Mutations in a minibinder against a bacterial cupin

The target was a bacterial cupin with this sequence: MTRTIPHLSVIDIEQETAGVSNYKNIPLSLFNDHVVRVGVMTEPFYWHYHPNSDETFMGIEGTLLIDLEDRTVELKPGQLFTIPAMVKHCTRPLDERSVNLTFELAEMETVRCEAS

The binder started from this sequence: QNPGVLSDEEIERLKTGDDPEIAAFIIQAAQALREGKLTPEEQAEDAAQLAHLKEIFAEEEGLTVEEAFPSQ

Computed backbone of the complex, before any changes:
Amino acid sequence: MTRTIPHLSVIDIEQETAGVSNYKNIPLSLFNDHVVRVGVMTEPFYWHYHPNSDETFMGIEGTLLIDLEDRTVELKPGQLFTIPAMVKHCTRPLDERSVNLTFELAEMETVRCEAS
Amino acid sequence: QNPGVLSDEEIERLKTGDDPEIAAFIIQAAQALREGKLTPEEQAEDAAQLAHLKEIFAEEEGLTVEEAFPSQ
């Protein structure tokens, strides 16, 4: 991790994502052994799963689509959705752009896979 | 050039960067290309995906692709 992540600082998600027109996924804050990340989605992300961590998504701006093997979840601003470890998913914006937070282990692993 | 070959410096940059998910995708895609078990069509698709992932990673790190992946 190359970003310096200070504690005791107010983080403004709108400021962190202003003018971002492409994919972004960076850490914002650390707590215990977990991380808060911000994601800006402008295209579908690849199918994957995390063997060692659950991942909670929080909608911030626009609508995030979360594809699961059996359905698609629409995540809107202010909504939360938790994907347990080992569950295959991919994310994409409903429209051209969406913003979300994720909450996960700082050492979360990622394994690329196929939809099924 | 073989797009599946990453130098030790490139691997370290991927592992210590700010986006471990993109890094994992790049490492895994590079490995698949090195293994050489894909059809020509699959090889071309995977190489294009790897090139795109490298662009995303480089931009997030504030680098050009050539700066992030100089060994090509």

Every structure and effect described here came from a model's assessment of a predicted interface, not from measurement.

Step 1. Serine went in place of the binder's Asp18, a loop residue that hydrogen-bonded to target Thr2 and Arg3, lay against Pro27 and bonded through its backbone to Arg37. With this mutation, the binder was predicted to hold the target far less firmly. No reliable pose emerged. Serine was probably too short, or too lacking in charge, to replace the carboxylate's grip on the target's N-terminal backbone.

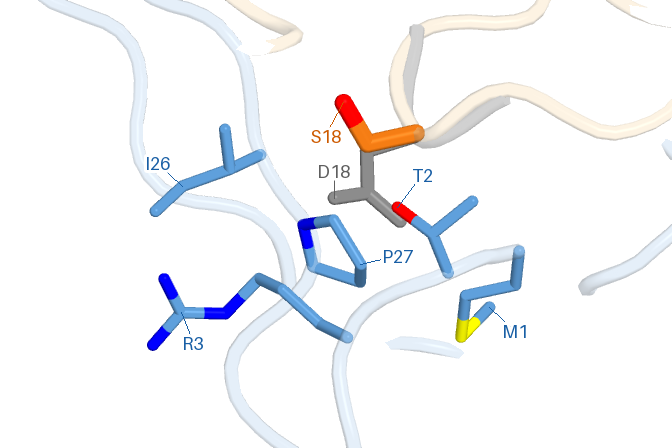
Serine (orange) in place of Asp18 (gray), overlaid on the earlier pose, with target Thr2, Arg3 and Pro27 in blue. The close-ups each come from a single predicted structure, whose polar contacts are dashed; some don't hold up in repeat predictions, and the text doesn't count them.

Step 2. In the binder's third helix, glycine went in place of Glu59 and tyrosine in place of Glu61, which had only grazed target Asn22 and Thr2, respectively. Predicted affinity following these mutations turned out much lower. The model could not place the binder with confidence, and such faint original contacts did not explain the loss.

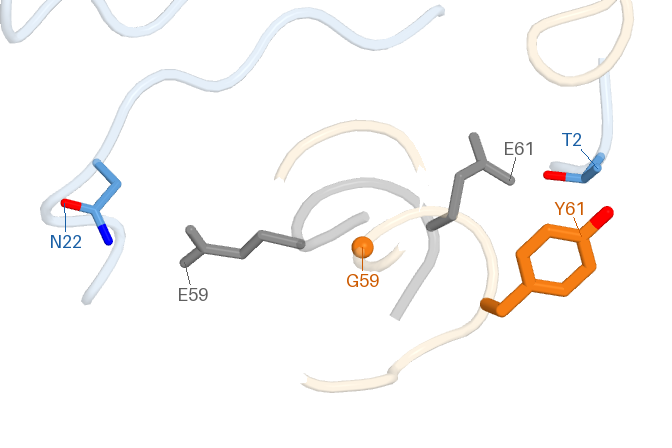
Glycine in place of Glu59 and tyrosine in place of Glu61, overlaid on the earlier pose near target Asn22 and Thr2.

Step 3. The third helix received glutamate in place of His52, which hydrogen-bonded to target Glu43, and tyrosine in place of Phe57, which had no steady target contact. Per the model, the pair probably lowered affinity sharply. The binding pose became uncertain. Repulsion between the new glutamate and target Glu43 was a plausible cause, though neither mutation was tried alone.

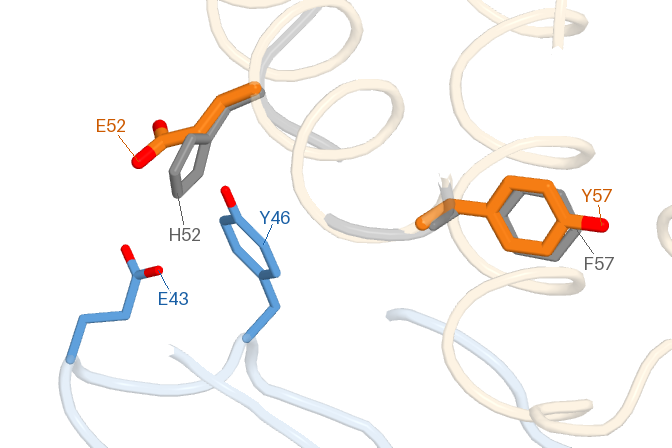
Glutamate in place of His52 and tyrosine in place of Phe57, overlaid on the earlier pose near target Glu43 and Tyr46.

Step 4. Lysine went in place of Arg13, a first-helix residue with no lasting target contact, and glutamate in place of Asp18, the loop's link to target Thr2 and Arg3. Modelled binding under these mutations was impaired. Glu18 still met target Arg3 and Arg37 but lost the hydrogen bonds to Thr2 and Arg3. New links from binder Asp19 to target Tyr23 and from binder Asp46 to target Arg112 did not compensate. The longer side chain may have carried its carboxylate past the backbone partners.

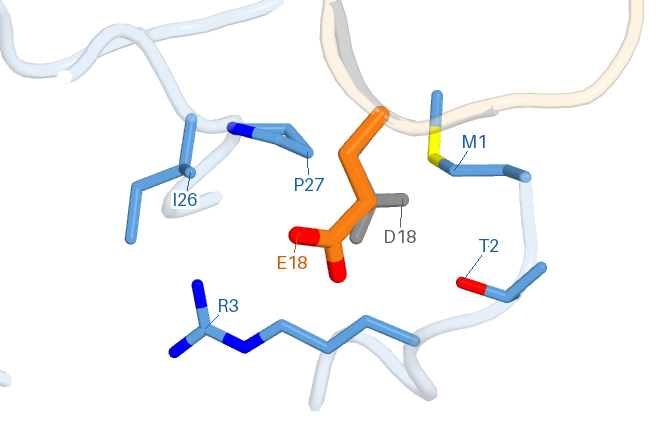
Glutamate in place of Asp18, beside target Thr2, Arg3 and Pro27.

Step 5. Serine went in place of Leu53 and tryptophan in place of Ile56, third-helix residues that rested on target Tyr46 and Tyr23, respectively. With both, the binder was predicted to hold the target much less firmly. It found no dependable placement. Serine may have removed nonpolar cover from one tyrosine, or the rigid indole may have crowded the other.

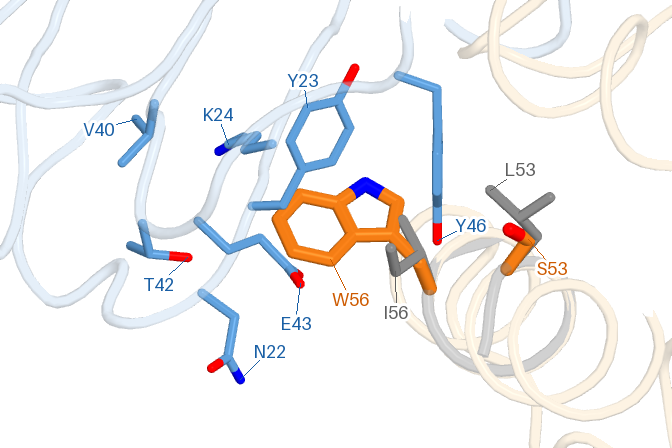
Serine in place of Leu53 and tryptophan in place of Ile56, overlaid on the earlier pose near target Tyr23, Glu43 and Tyr46.

Step 6. Serine went in place of loop residue Asp19, which lay against target Asn25, and glutamate in place of second-helix Gln28, which hydrogen-bonded to the backbone of target Thr110 and Arg112. Computed affinity afterwards turned out far lower. The new contacts could not be trusted. Glutamate cannot donate a hydrogen bond to a backbone carbonyl as glutamine can, which may have contributed alongside the loop mutation.

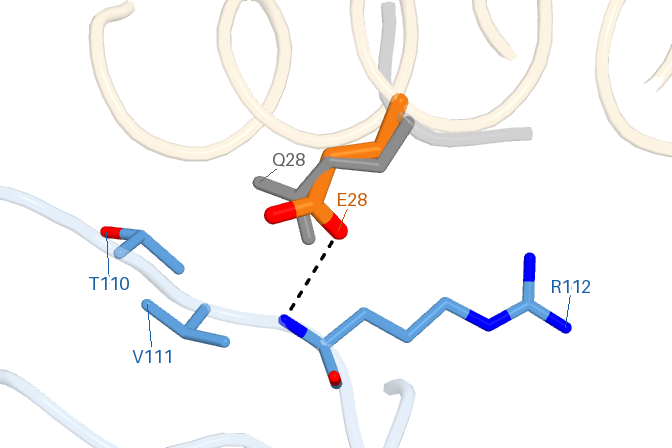
Glutamate in place of Gln28, beside target Thr110, Val111 and Arg112.

Step 7. At the start of the second helix, glutamine went in place of Pro20, which brushed target Arg37, and serine in place of Glu21, which hydrogen-bonded to target His50 and leaned on Thr110. Per the model, these mutations probably cut affinity severely. No clear pose remained. Losing the histidine contact or proline's rigidity may have outweighed any relief from removing a negative charge near target Glu55 and Glu104.

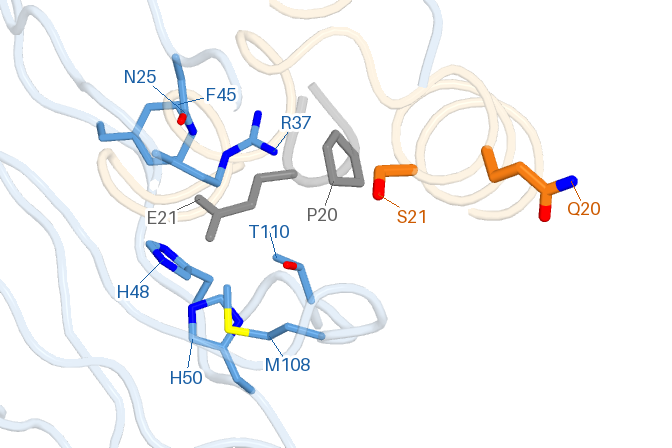
Glutamine in place of Pro20 and serine in place of Glu21, overlaid on the earlier pose near target Arg37, His50 and Thr110.

Step 8. Tryptophan went in place of second-helix Ala29 and leucine in place of third-helix Glu61, which lightly touched target Arg112 and Thr2, respectively. Predicted binding under this pair was badly impaired. The complex was too uncertain to read, but there may have been no room for tryptophan beside the arginine.

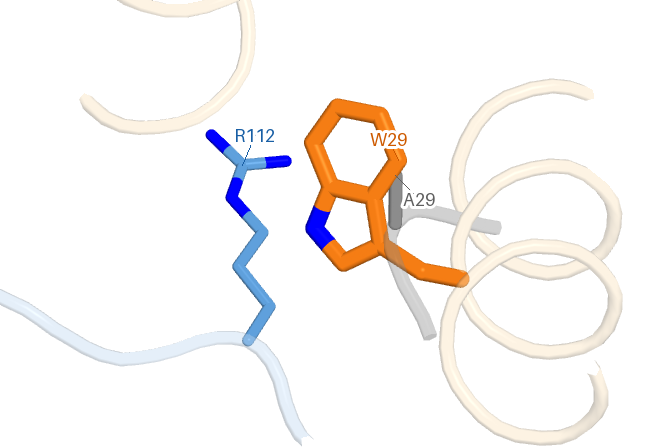
Tryptophan in place of Ala29, overlaid on the earlier pose near target Arg112.

Step 9. Serines went in place of both Asp18, the loop's anchor on target Thr2 and Arg3, and Leu53, which covered target Tyr46. With the two serines, the modelled binder held the target far less firmly. Its position was unresolved. The loop mutation had done similar damage alone in step 1, so this said little about position 53.

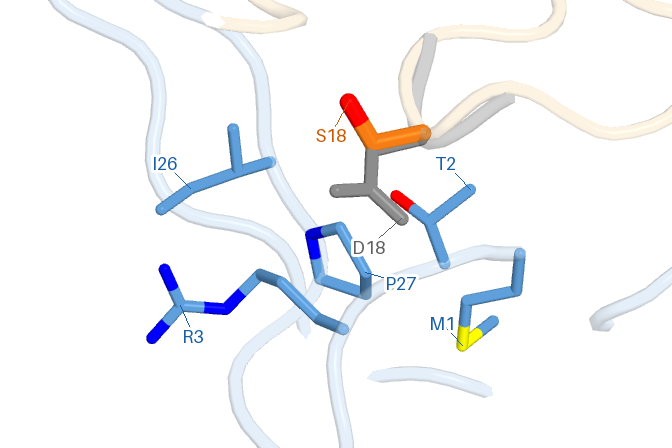
Serine in place of Asp18, overlaid on the earlier pose near target Thr2, Arg3 and Pro27.

Step 10. Methionine went in place of second-helix Ile22, which sat against target Tyr23 and Phe45, and tyrosine in place of His52, the partner of target Glu43. Predicted affinity following these mutations turned out about unchanged, and the starting design remained the running best. Met22 met the same rings, Tyr52 kept a hydrogen bond to target Glu43, and binder Gln49 gained one to target Tyr46. Each replacement apparently did its predecessor's job.

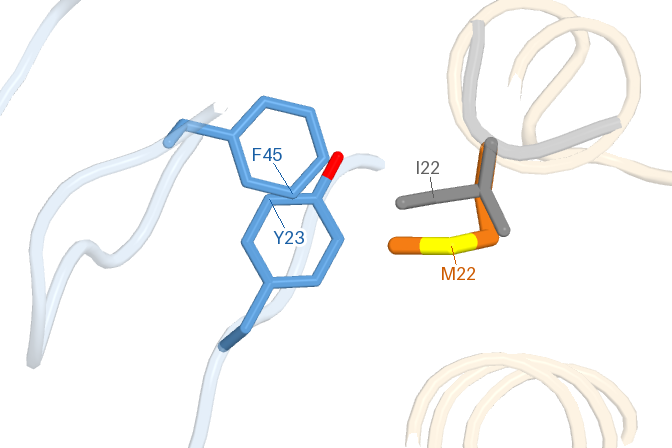
Methionine in place of Ile22, beside target Tyr23 and Phe45.

Step 11. Glutamate went in place of Asp19, the loop residue against target Asn25, and phenylalanine in place of Glu61, which skimmed target Thr2. Per the model, the pair probably reduced affinity greatly. No credible pose resulted. Every variant at binder position 19 or 61 fared poorly, but each carried a second mutation, so the cause stayed open.

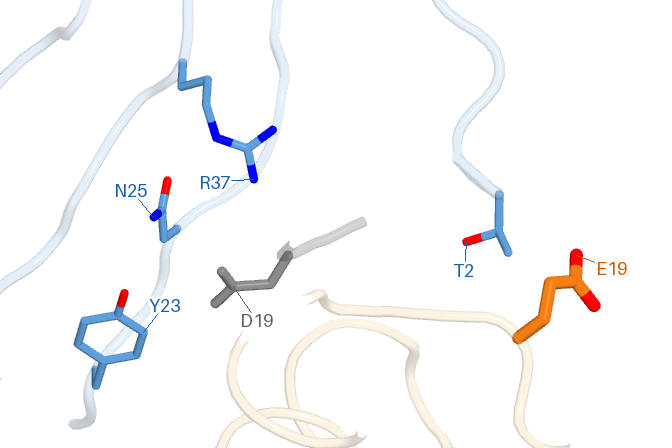
Glutamate in place of Asp19, overlaid on the earlier pose near target Tyr23, Asn25 and Arg37.

Step 12. Phenylalanine went in place of third-helix Glu60, which hydrogen-bonded to the backbone of target Asn25. Computed binding under this mutation was severely impaired. The model did not settle on a pose. A phenyl ring cannot make that hydrogen bond, which suggested that the position needed a polar group.

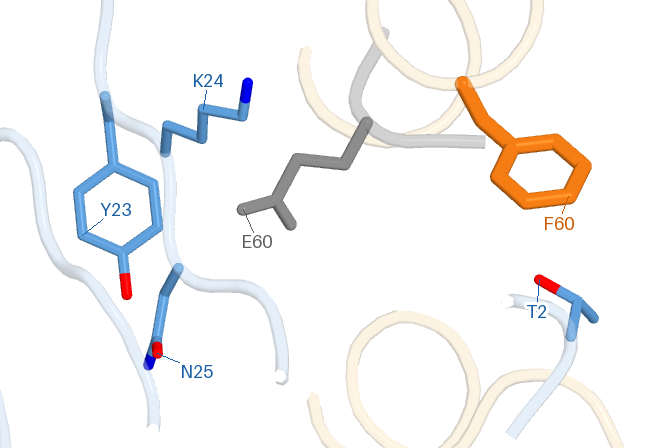
Phenylalanine in place of Glu60, overlaid on the earlier pose near target Tyr23, Lys24 and Asn25.

Step 13. Aspartate went in place of second-helix Phe25, which nestled among target Phe45, Tyr46, His48, Thr110 and Arg112, and leucine in place of Ile56, which touched target Tyr23. With these, the binder was expected to hold the target much less firmly. It could not be placed reliably. Burying a charge in a largely aromatic patch was the likelier cause, though the leucine's share was unknown.

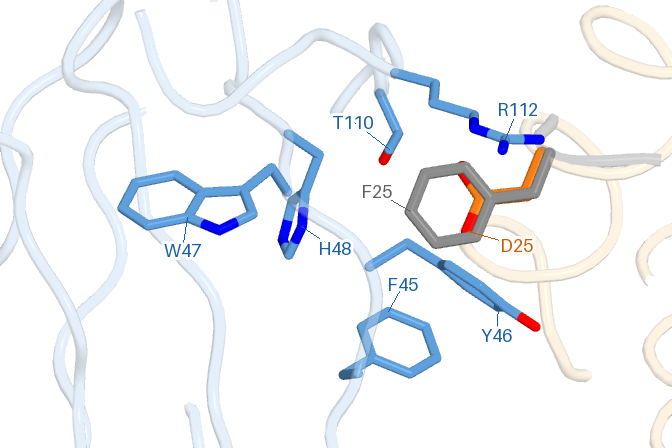
Aspartate in place of Phe25, overlaid on the earlier pose near target Phe45, Tyr46, His48 and Arg112.

Step 14. Leucine went in place of Ile22, which contacted target Tyr23 and Phe45, and glutamate in place of third-helix Gln49, which lay on target Tyr46 and hydrogen-bonded to Arg112. Predicted affinity following the pair turned out higher, and this design became the running best. Glu49 formed a salt bridge with target Arg112 and a hydrogen bond to Tyr46, while Leu22 only brushed its rings. Binder Asp19 also gained a hydrogen bond to target Tyr23, and binder Glu60 reached target Lys24. The new charge pair was a plausible source of the gain, but it was not isolated.

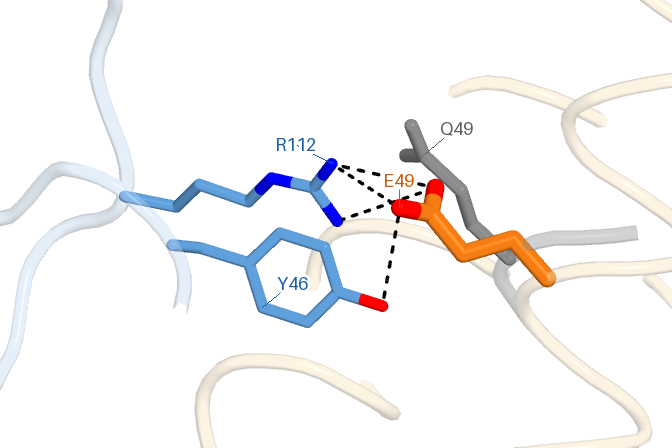
Glutamate in place of Gln49, beside target Tyr46 and Arg112.

Step 15. On that running best, glutamine went in place of Glu60, which now lay along target Tyr23, Lys24 and Ile26 while bonding to the Asn25 backbone. Per the model, this probably did not alter affinity much, and it was not carried forward. Gln60 kept the backbone bond but lost the packing. Binder Asp18 also lost some contact with target Thr2, and binder Glu21 lost a hydrogen bond to target Asn25. Taken with step 12, this suggested that hydrogen bonding mattered more than charge at position 60.

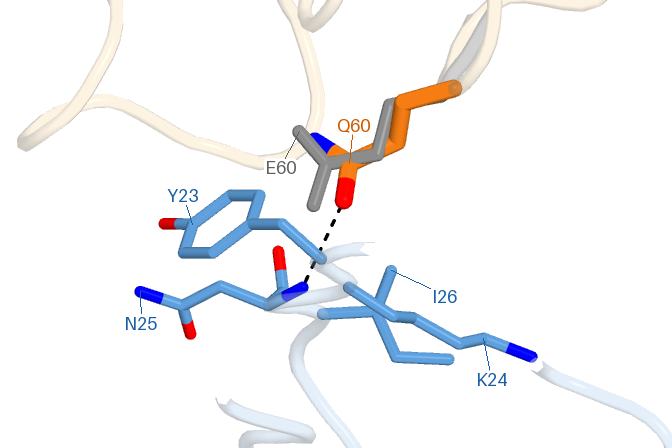
Glutamine in place of Glu60, beside target Tyr23, Lys24, Asn25 and Ile26.

Step 16. Methionine went in place of Ile56, the third-helix residue resting on target Tyr23. Modelled binding under this mutation was improved, and it joined the running best. Met56 touched target Phe45 as well as Tyr23, and binder Glu21 also came against Phe45. A flexible, unbranched chain probably reached across the aromatic surface better than isoleucine. Tryptophan and leucine had been tried here only with other mutations, so neither could be compared directly.

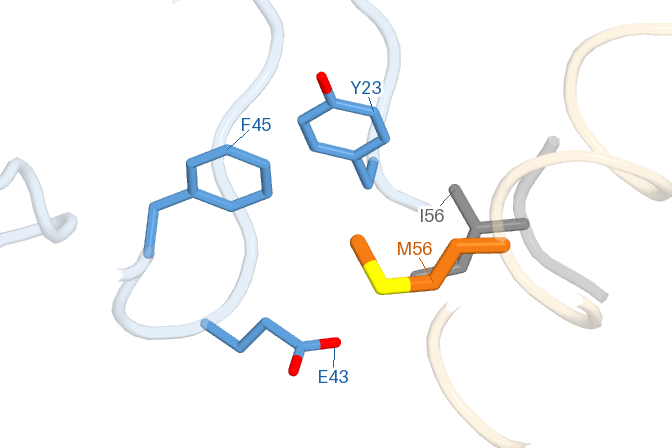
Methionine in place of Ile56, beside target Tyr23, Glu43 and Phe45.

Step 17. Leucine went in place of Phe25, on the patch around target Phe45, Tyr46 and His48, and methionine in place of Leu53, on target Tyr46. With both, the binder was predicted to hold the target more firmly, and both entered the running best. Leu25 kept phenylalanine's partners except target His48, and Met53 stayed on target Tyr46. Binder Glu21 gained packing against target His50, and binder Gln28 against target Val111 and Arg112. The smaller leucine may have let the second helix settle closer, though methionine could also have contributed.

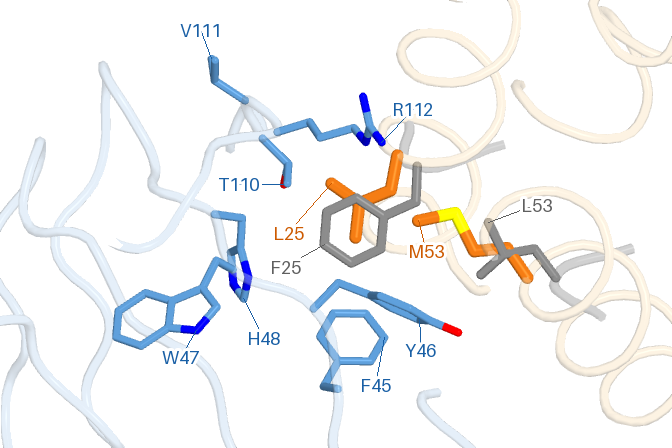
Leucine in place of Phe25 and methionine in place of Leu53, beside target Phe45, Tyr46, His48 and Arg112.

Step 18. Glutamate went in place of Asp18, this time alone, where the loop still bonded to target Thr2, Arg3 and Arg37. Computed affinity following this mutation turned out far lower. No trustworthy pose survived. Because the charge was unchanged, the result pointed to aspartate's precise reach, in keeping with step 4.

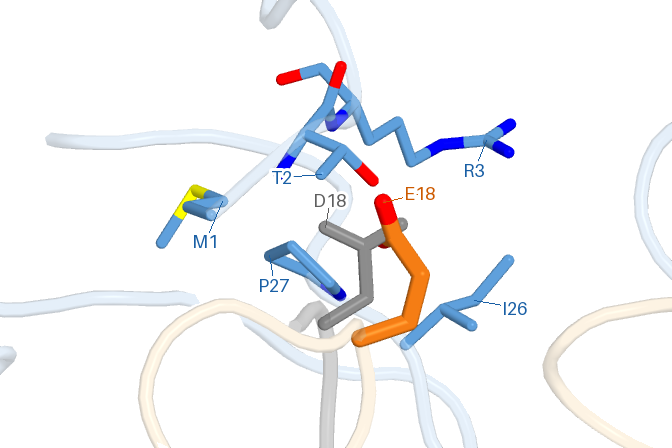
Glutamate in place of Asp18, overlaid on the earlier pose near target Thr2, Arg3 and Pro27.

Step 19. Leucine went in place of second-helix Ala32, which made only glancing contact with target Arg112. Per the model, this probably lowered affinity steeply. The placement became doubtful, leaving no new contacts to explain the loss. The larger side chain may have pushed that arginine away from its binder partners.

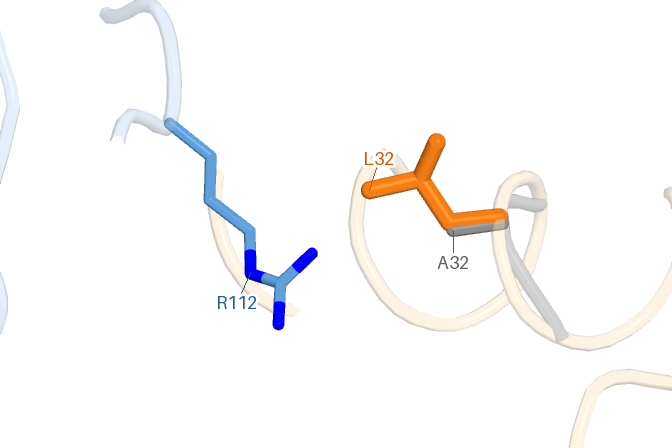
Leucine in place of Ala32, overlaid on the earlier pose near target Arg112.

The best design overall was that of step 17, which carried Leu22, Leu25, Glu49, Met53 and Met56. It was predicted to bind far better than the starting design, and its interface was modelled with confidence.

Its sequence was: QNPGVLSDEEIERLKTGDDPELAALIIQAAQALREGKLTPEEQAEDAAELAHMKEMFAEEEGLTVEEAFPSQ

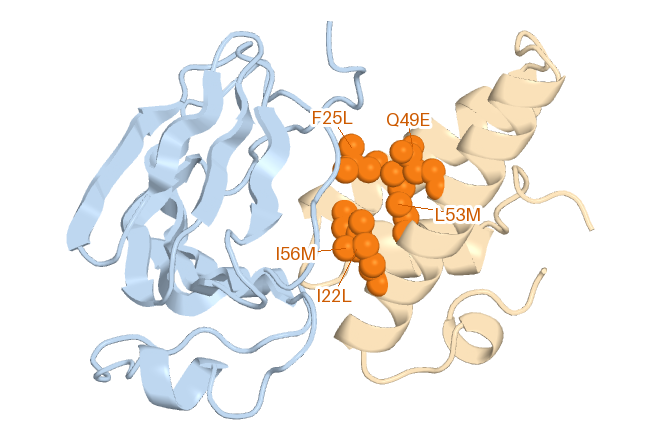
The whole final complex, with the target pale blue, the binder pale orange and the side chains that differ from the start as orange spheres.

The predictions favored a binder that covered the target's Tyr23, Phe45 and Tyr46 with medium-sized nonpolar side chains: leucines at binder positions 22 and 25, and methionines at 53 and 56. Around that core, they favored well-fitted polar contacts, most clearly aspartate at 18 against the backbone of target Thr2 and Arg3, and glutamate or glutamine at 60 against the backbone of target Asn25. In the best design, target Arg112 formed salt bridges with binder Asp46 and Glu49, while binder Gln28 bonded to the backbone there. Binder Glu21 lay against target His48 and His50, and binder His52 bonded to target Glu43, though support for these positions came only from paired mutations.

The predictions went against shortening or lengthening binder Asp18, putting phenylalanine at 60 and adding bulk at 32. Less certainly, because other mutations came with them, they disfavored tryptophan at 29 or 56, an acid at 25 or 52, serine at 53, and the replacements tried for binder Asp19, Pro20, Glu21, Gln28, Glu59 and Glu61. A faint contact with the target was no sign that a position was free to change.